# Reading a Binder for Enhancer of Rudimentary Homolog, One Substitution at a Time

The target is the enhancer of rudimentary homolog.

Target sequence: MSHTILLVQPTKRPEGRTYTDYESVNGCMEGVCKLYEEHWKRMNPNSPSITYNISQLCDFIDDVADLSCFVYQADTQTYQPYNKDWIKEKIDMLLC

Starting binder sequence: SNWDFDYFYDKRYLPLIIILWSEEEDLTLTFVTPFDPNEPTIKEVTDVNGNILTVKAYLDGDDVYLFVSSDDKDLEFEFLFDPDGRR

Structure prediction before any mutation:
Amino acid sequence: MSHTILLVQPTKRPEGRTYTDYESVNGCMEGVCKLYEEHWKRMNPNSPSITYNISQLCDFIDDVADLSCFVYQADTQTYQPYNKDWIKEKIDMLLC
Amino acid sequence: SNWDFDYFYDKRYLPLIIILWSEEEDLTLTFVTPFDPNEPTIKEVTDVNGNILTVKAYLDGDDVYLFVSSDDKDLEFEFLFDPDGRR
Repeated sequence: MSHTILLVQPTKRPEGRTYTDYESVNGCMEGVCKLYEEHWKRMNPNSPSITYNISQLCDFIDDVADLSCFVYQADTQTYQPYNKDWIKEKIDMLLC
Repeated sequence: SNWDFDYFYDKRYLPLIIILWSEEEDLTLTFVTPFDPNEPTIKEVTDVNGNILTVKAYLDGDDVYLFVSSDDKDLEFEFLFDPDGRR
């Protein structure tokens, strides 16, 4: 279990920047999926269920102004920063 | 170039996350610096996209000063934060 911090800036406006922490990398990746699902619900308010593929999620991630995470490394007692490409890879592994 | 900044730090000693950005350069640098008040040395850090920066952390009383520089980005930026969140 590696403490993980997620930075989300939905648009270029810095006042929209948020930081959320998770108990694990997988928890953080599920949090990113949830961000997309909330966006999808907003765009499809009358749909009774959510269906999407990895390509749609990746397009959402690419459009976010900043999406980064910071994963605790117990061996060095430091946090390692990771970008959108790393996040997309981890979500792909989680969903597949 | 003009740079703006933001940071995130929890007084329970989570990492200091720093975001520096410039609209003129269309560039955002997002990185972590390990804060250690007992080792106020110059450190090389890498942002989320592989950009290399030099960070110097030093103390003045209870205050922590960070000086961030990069020759490649023509960047020198100094800011102050309160690790205890008392301000």

Every structure and every outcome below is computed, taken from a model's view of the interface, and none has been confirmed by experiment.

## The fourth strand and the Ile5–Tyr19 patch

What happens when a greasy residue that never meets the target becomes a charged one? The first mutant carries I42E on the starting design, which serves as the current lead. Binder Ile42 sits in the fourth strand and has no steady contact with the target.

Prediction: The mutant ranks better and becomes the current lead. Glu42 makes no steady target contact either, and elsewhere binder Asp26 loses its salt bridge with target Lys12. The listed contacts therefore do not explain the gain.

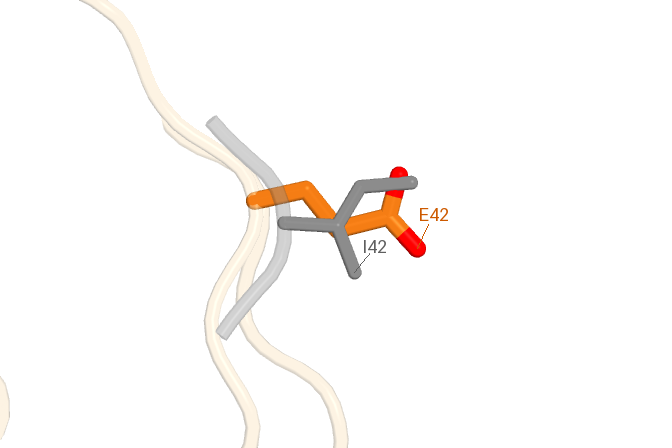
Close-up of I42E, with the old side chain in gray and the new one in orange; target residues would be blue, but none is close enough to be drawn. Here and below, any dashes link polar atoms that lie close in one sampled model; the text follows the consensus of the predictions, so the two can differ.

Can a smaller greasy side chain stand in for an aromatic one? This mutant combines F8L with T46E. Binder Phe8, in the first strand, packs against target Ile5 and Tyr19. Binder Thr46, in the fourth strand, only grazes target Pro81.

Prediction: Predicted binding is roughly unchanged, and the current lead stays. Leu8 keeps Tyr19 but lets go of Ile5, while Glu46 still just grazes Pro81. Binder Leu14 picks up Ile5 and Val48 picks up Phe70; Asp6 loses a hydrogen bond to Tyr19, and Tyr13 loses its packing on Tyr79. Leucine is still nonpolar, which may be why the pair is tolerated.

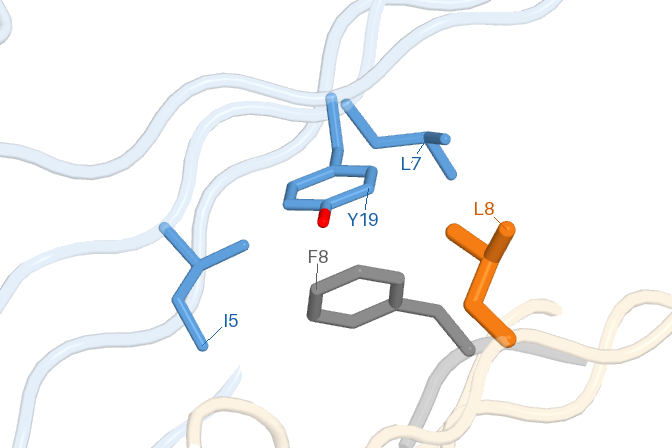
Close-up of F8L, with target residues Ile5, Leu7 and Tyr19 drawn.

## The Phe70 side and the neighboring loops

How much side chain is needed beside target Phe70? The next mutant pairs V32A with D47E. Binder Val32, in the third strand, packs on target Phe70 and Tyr79. Binder Asp47, in the fourth strand, lightly touches Pro81.

Prediction: Predicted affinity falls a long way, and the current lead stands. The model does not settle on a trustworthy placement, so no new contacts can be read. Alanine offers less nonpolar surface than valine, which may contribute, but the pair cannot be separated.

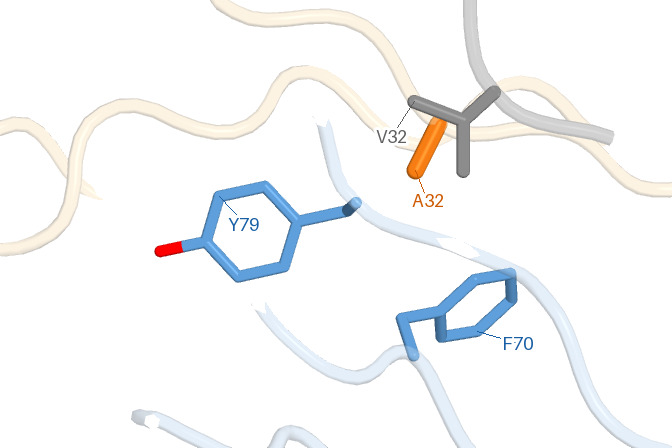
Close-up of V32A, with target residues Phe70 and Tyr79 drawn.

Does a slightly longer acid make a difference near target His3? This mutant has a single substitution, D10E. Binder Asp10 lies in a loop and makes only a marginal contact with His3.

Prediction: The calculation barely distinguishes the two, and the current lead is kept. Glu10 has no steady contact with the target. The charge is the same and the original touch was slight, so little was probably at stake.

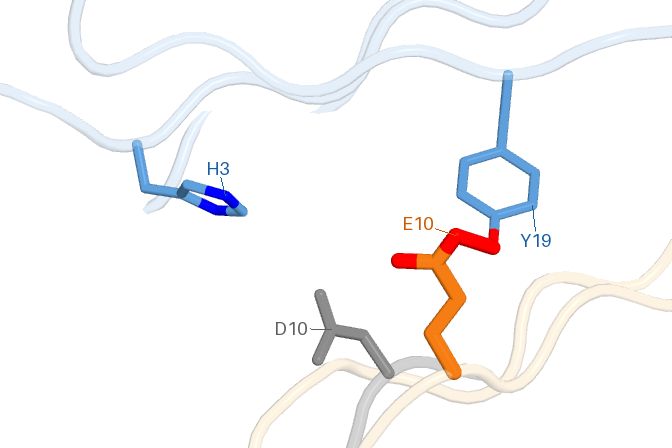
Close-up of D10E, with target residues His3 and Tyr19 drawn.

Can two loop residues that do not meet the target still matter? Here L16M and T33V arrive together. Neither binder Leu16 nor binder Thr33 has a steady target contact.

Prediction: The pair is strongly favored by the calculation and becomes the current lead. Met16 and Val33 remain out of steady contact. Three interactions even disappear: the Asp6 hydrogen bond to target Tyr19, the Arg12 salt bridge with target Asp21, and the Tyr13 packing on target Tyr79. The contacts do not account for this large gain, and nothing shows which substitution matters more.

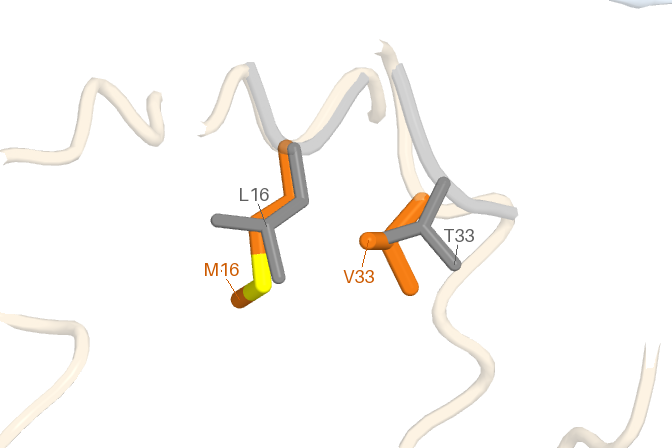
Close-up of L16M and T33V, with no target residue close enough to be drawn.

## The second strand, from Leu7 to Phe70

What if the nonpolar second strand receives a positive charge? This mutant joins I17R to I19V. Binder Ile17 packs on target Ile5, Tyr19 and Phe70; binder Ile19 packs on target Leu7 and Arg17.

Prediction: The mutant ranks far worse, leaving the current lead in place. The model gives no dependable placement, so the fate of either contact set is unknown. A charged arginine is a poor match for nonpolar Ile5 and Phe70, a likely part of the problem, though I19V may also play a role.

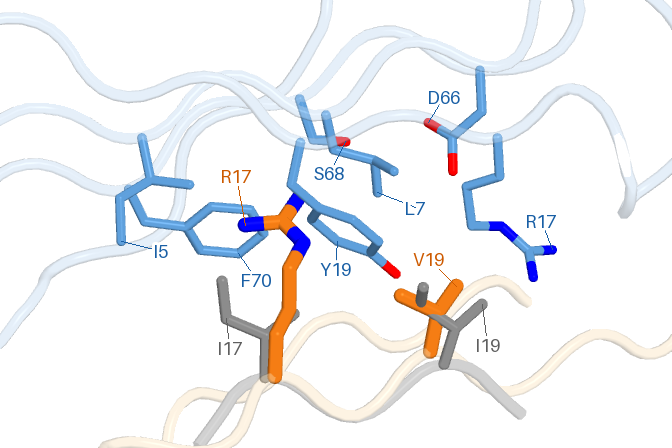
Close-up of I17R and I19V, with the mutant laid onto the earlier design's pose and target residues Ile5, Leu7, Arg17, Tyr19, Asp66, Ser68 and Phe70 drawn.

Would different nonpolar side chains serve as well in the same patch? F8V and I17M are made together. Binder Phe8 now packs on target Tyr19, and binder Ile17 on Ile5, Tyr19 and Phe70.

Prediction: Predicted binding is greatly reduced, so the current lead remains. The binder shifts on the target. Val8 packs on Ile5 and Tyr19, and Met17 on Ile5, Phe70 and Tyr79. Asp6 gains a hydrogen bond to Tyr19 and packs on it, and Asp26 gains a salt bridge with target Lys12, while Pro15 loses Tyr79. This contact list looks no poorer than before, so it does not explain the fall.

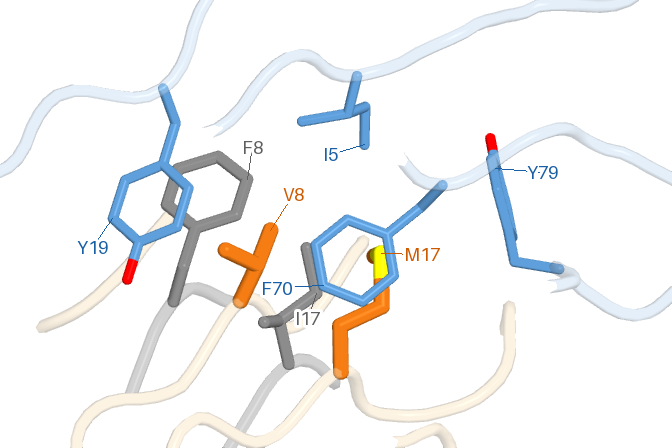
Close-up of I17M and F8V, with target residues Ile5, Tyr19, Phe70 and Tyr79 drawn.

Can a small polar residue replace valine next to Phe70? The mutant combines Y7F with V32S. Binder Tyr7, in the first strand, has no steady target contact, while binder Val32 packs on target Phe70 and Tyr79.

Prediction: The pair is predicted to impair binding, and the current lead holds. Phe7 now brushes Tyr19. Ser32 keeps Tyr79 but loses Phe70, perhaps because serine is polar and offers less nonpolar surface. The share owed to Y7F remains unknown.

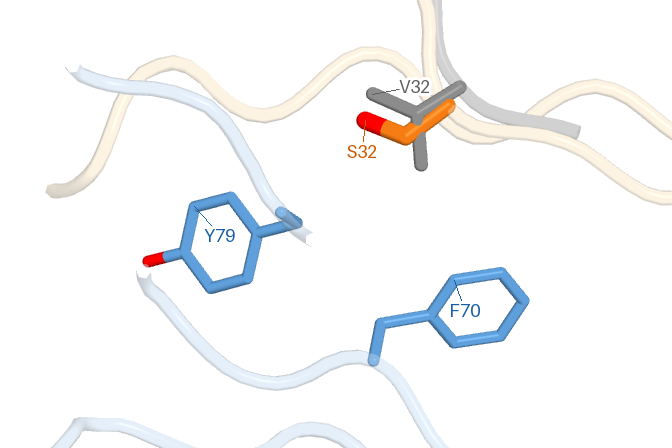
Close-up of V32S, with target residues Phe70 and Tyr79 drawn.

Is a large aromatic welcome where Ile17 sits? This time I17F comes with Y7D. Binder Ile17 packs on target Ile5, Tyr19 and Phe70; binder Tyr7 has no steady contact.

Prediction: The calculation strongly disfavors this mutant, and the current lead is unchanged. No reliable placement emerges, so new contacts cannot be described. Phenylalanine is nonpolar but bulkier than isoleucine, so size may count at this position as well as polarity. Y7D also adds a charge, and the two effects are not separated.

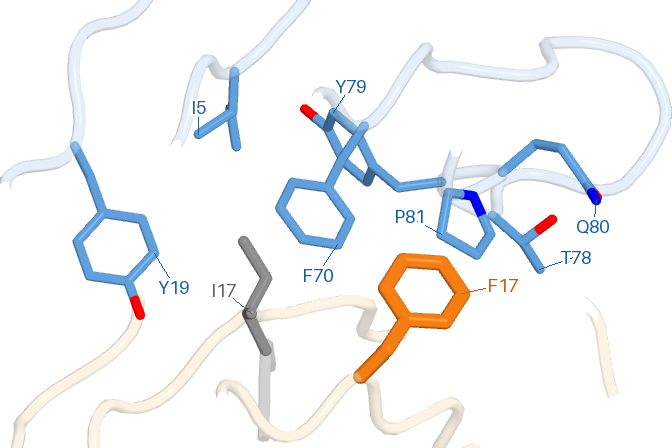
Close-up of I17F, with target residues Ile5, Tyr19, Phe70, Thr78, Tyr79, Gln80 and Pro81 drawn.

## The first strand and Arg17

Is one acid as good as another opposite target Arg17? This mutant carries D6E and K73Q. Binder Asp6, in the first strand, forms a salt bridge with Arg17. Binder Lys73, in a loop, has no steady target contact.

Prediction: Predicted affinity falls, and the current lead is retained. Glu6 still forms the salt bridge with Arg17, and Gln73 remains without steady contact. Keeping the charge pair is evidently not enough, and the contacts do not reveal why.

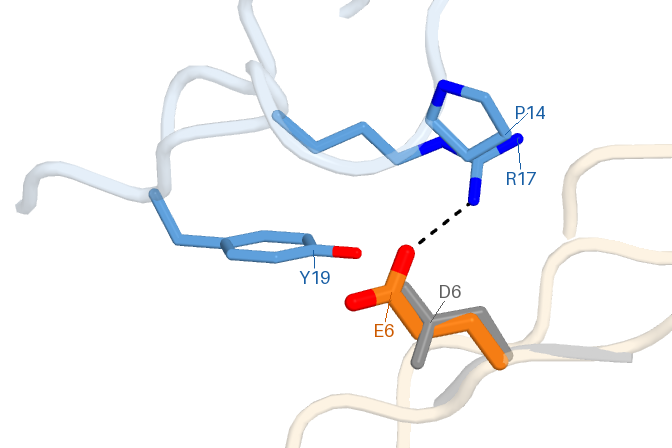
Close-up of D6E, with target residues Pro14, Arg17 and Tyr19 drawn.

What does binder Tyr7 contribute if it does not touch the target? Y7L tests the position alone. Tyr7 has no steady target contact in the current lead.

Prediction: The mutant ranks far worse, so the current lead stays. Leu7 makes no steady contact either, but the binder shifts: Val32 gains target Ile5, Ile17 loses Phe70, and Asn49 loses its hydrogen bond to target Asn83. Leucine lacks tyrosine's aromatic ring, so Tyr7 may support the interface indirectly.

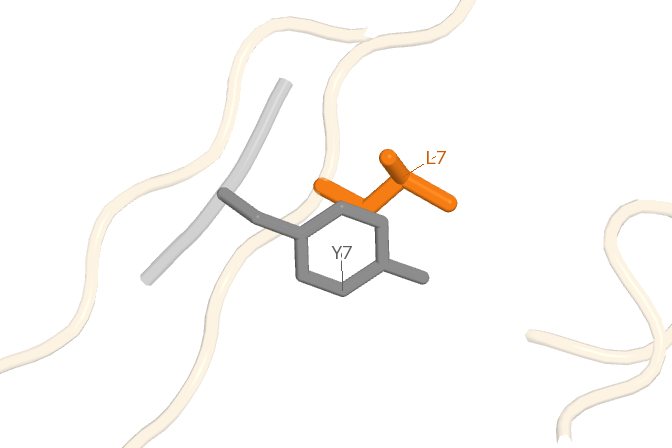
Close-up of Y7L, with no target residue close enough to be drawn.

Does D6E fare differently beside another partner? Here it is joined by T46S. Binder Asp6 forms its salt bridge with target Arg17, and binder Thr46 grazes target Pro81.

Prediction: Predicted binding is much reduced, and the current lead survives. Glu6 again keeps the salt bridge, and Ser46 still only grazes Pro81. The listed contacts are preserved, so they offer no explanation, and the blame cannot be divided.

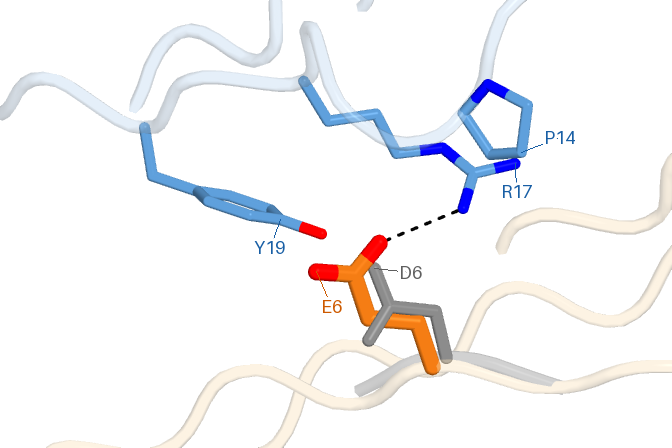
Close-up of D6E, with target residues Pro14, Arg17 and Tyr19 drawn.

Can a longer nonpolar side chain replace Ile19? The mutant pairs I19M with D47Q. Binder Ile19 packs on target Leu7 and Arg17, while binder Asp47 lightly touches target Pro81.

Prediction: This pair is predicted to impair binding severely, and the current lead stays in front. The modelled placement is too uncertain to yield contacts. Methionine is nonpolar but more flexible than isoleucine, which may be a handicap; D47Q, which removes a charge, could matter too.

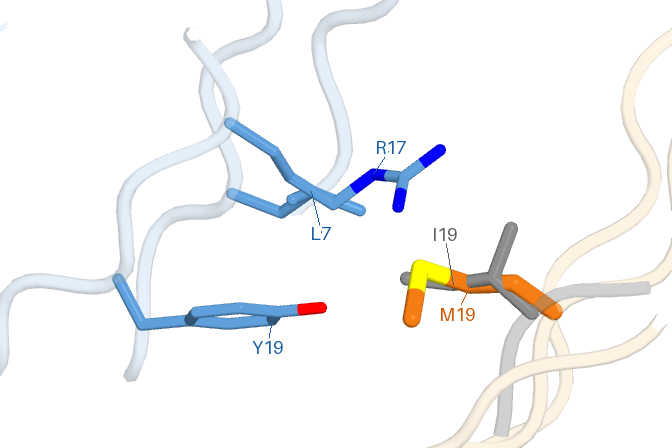
Close-up of I19M, with the mutant laid onto the earlier design's pose and target residues Leu7, Arg17 and Tyr19 drawn.

## The His3 loop and the nonpolar edges

What does a larger aromatic do near target His3? This mutant combines Y13W with E23D. Binder Tyr13, in a loop, lightly touches His3 and Tyr79. Binder Glu23, in another loop, has no steady target contact.

Prediction: The mutant is favored by the calculation and becomes the current lead. Trp13 packs on target His3, Tyr19 and Asp21, while Asp23 still meets nothing steadily. Binder Ile17 loses Ile5. Tryptophan's larger aromatic surface plausibly helps, although E23D came with it.

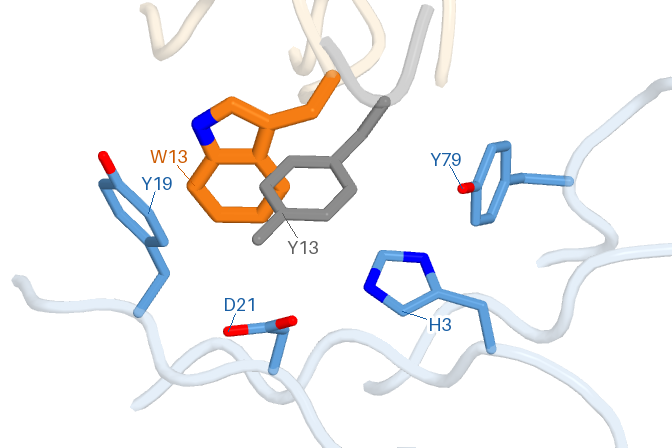
Close-up of Y13W, with target residues His3, Tyr19, Asp21 and Tyr79 drawn.

Does one added hydroxyl matter close to Phe70? F31Y is made alone. Binder Phe31, in the third strand, just grazes target Phe70.

Prediction: Predicted affinity drops sharply, and the current lead is kept. Tyr31 has no steady contact, and the binder shifts. Trp13 gains target Ile5, and Ile17 and Ile19 both gain Tyr19, but Asp6 loses its salt bridge with Arg17 and Phe8 loses Leu7 and Arg17. The extra polarity may suit this position poorly.

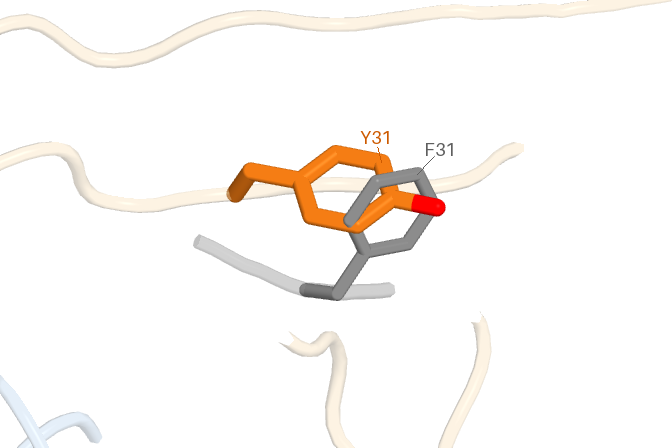
Close-up of F31Y, with no target residue close enough to be drawn.

Can an acid take the place of Leu14? L14E is paired with T46K. Binder Leu14, in a loop, packs on target Ile5 and Tyr19; binder Thr46 grazes target Pro81.

Prediction: The mutant ranks far worse, and the current lead stands. Glu14 has no steady contact, while Lys46 still grazes Pro81. Trp13 trades Tyr19 for Tyr79, Phe8 loses Leu7 and Arg17, Val32 gains Tyr79, and the backbone of Val48 gains a hydrogen bond to target Asn83. A charged side chain probably fits poorly beside Ile5, though T46K is not ruled out as a contributor.

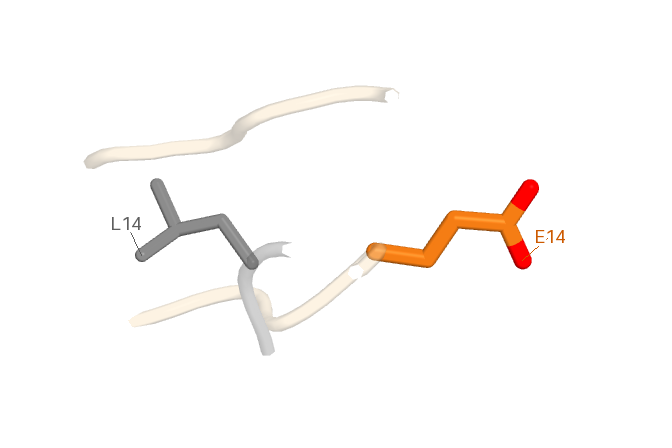
Close-up of L14E, with the old binder laid onto the new pose and no target residue close enough to be drawn.

## The assembled interface

The overall best design carries I42E, L16M, T33V, Y13W and E23D. It ranks far better than the starting design, and its interface is predicted with confidence.

Final binder sequence: SNWDFDYFYDKRWLPMIIILWSDEEDLTLTFVVPFDPNEPTEKEVTDVNGNILTVKAYLDGDDVYLFVSSDDKDLEFEFLFDPDGRR

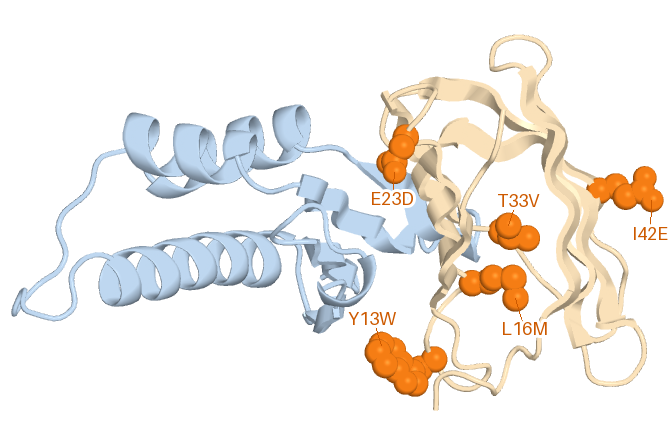
The whole final complex, with the target in pale blue, the binder in pale orange, and the side chains that differ from the start shown as orange spheres.

## What this target wants from a binder

The predictions favor a nonpolar core flanked by a few polar contacts. In the second strand, Ile17 packs on target Phe70 and Ile19 on Leu7 and Arg17. Isoleucine is the safest choice at both: every mutant altering either one ranks far worse, even with nonpolar replacements, though always alongside another substitution. Val32 also packs on Phe70, and both smaller replacements, alanine and serine, appear in losing pairs.

Near target Ile5 and Tyr19, a nonpolar residue is favored at position 14, and glutamate there is best avoided. Phe8 packs on Leu7, Arg17 and Tyr19; leucine is tolerated in one pair, while valine appears in a losing one. At position 13, the larger aromatic tryptophan looks promising against His3, Tyr19 and Asp21.

For Arg17, the predictions favor aspartate at position 6. Glutamate keeps the salt bridge, yet both mutants carrying it rank worse, so a preserved contact does not guarantee a preserved ranking.

Other contacts in the final model were never varied: Pro15 on Ile5 and Tyr79, Trp21 on Pro14 and Arg17, Thr30 with a hydrogen bond to Asp66 and packing on Phe70, Val48 on Pro81, Tyr82 and Asn83, and Asn49 with a hydrogen bond to Asn83. They are reasonable to keep, but their importance is untested.

Finally, residues with little or no target contact deserve care. Y7L and F31Y, each made alone, are strongly disfavored, whereas I42E alone is favored, as is the L16M and T33V pair. A contact list is a useful guide to this interface, but not a complete one.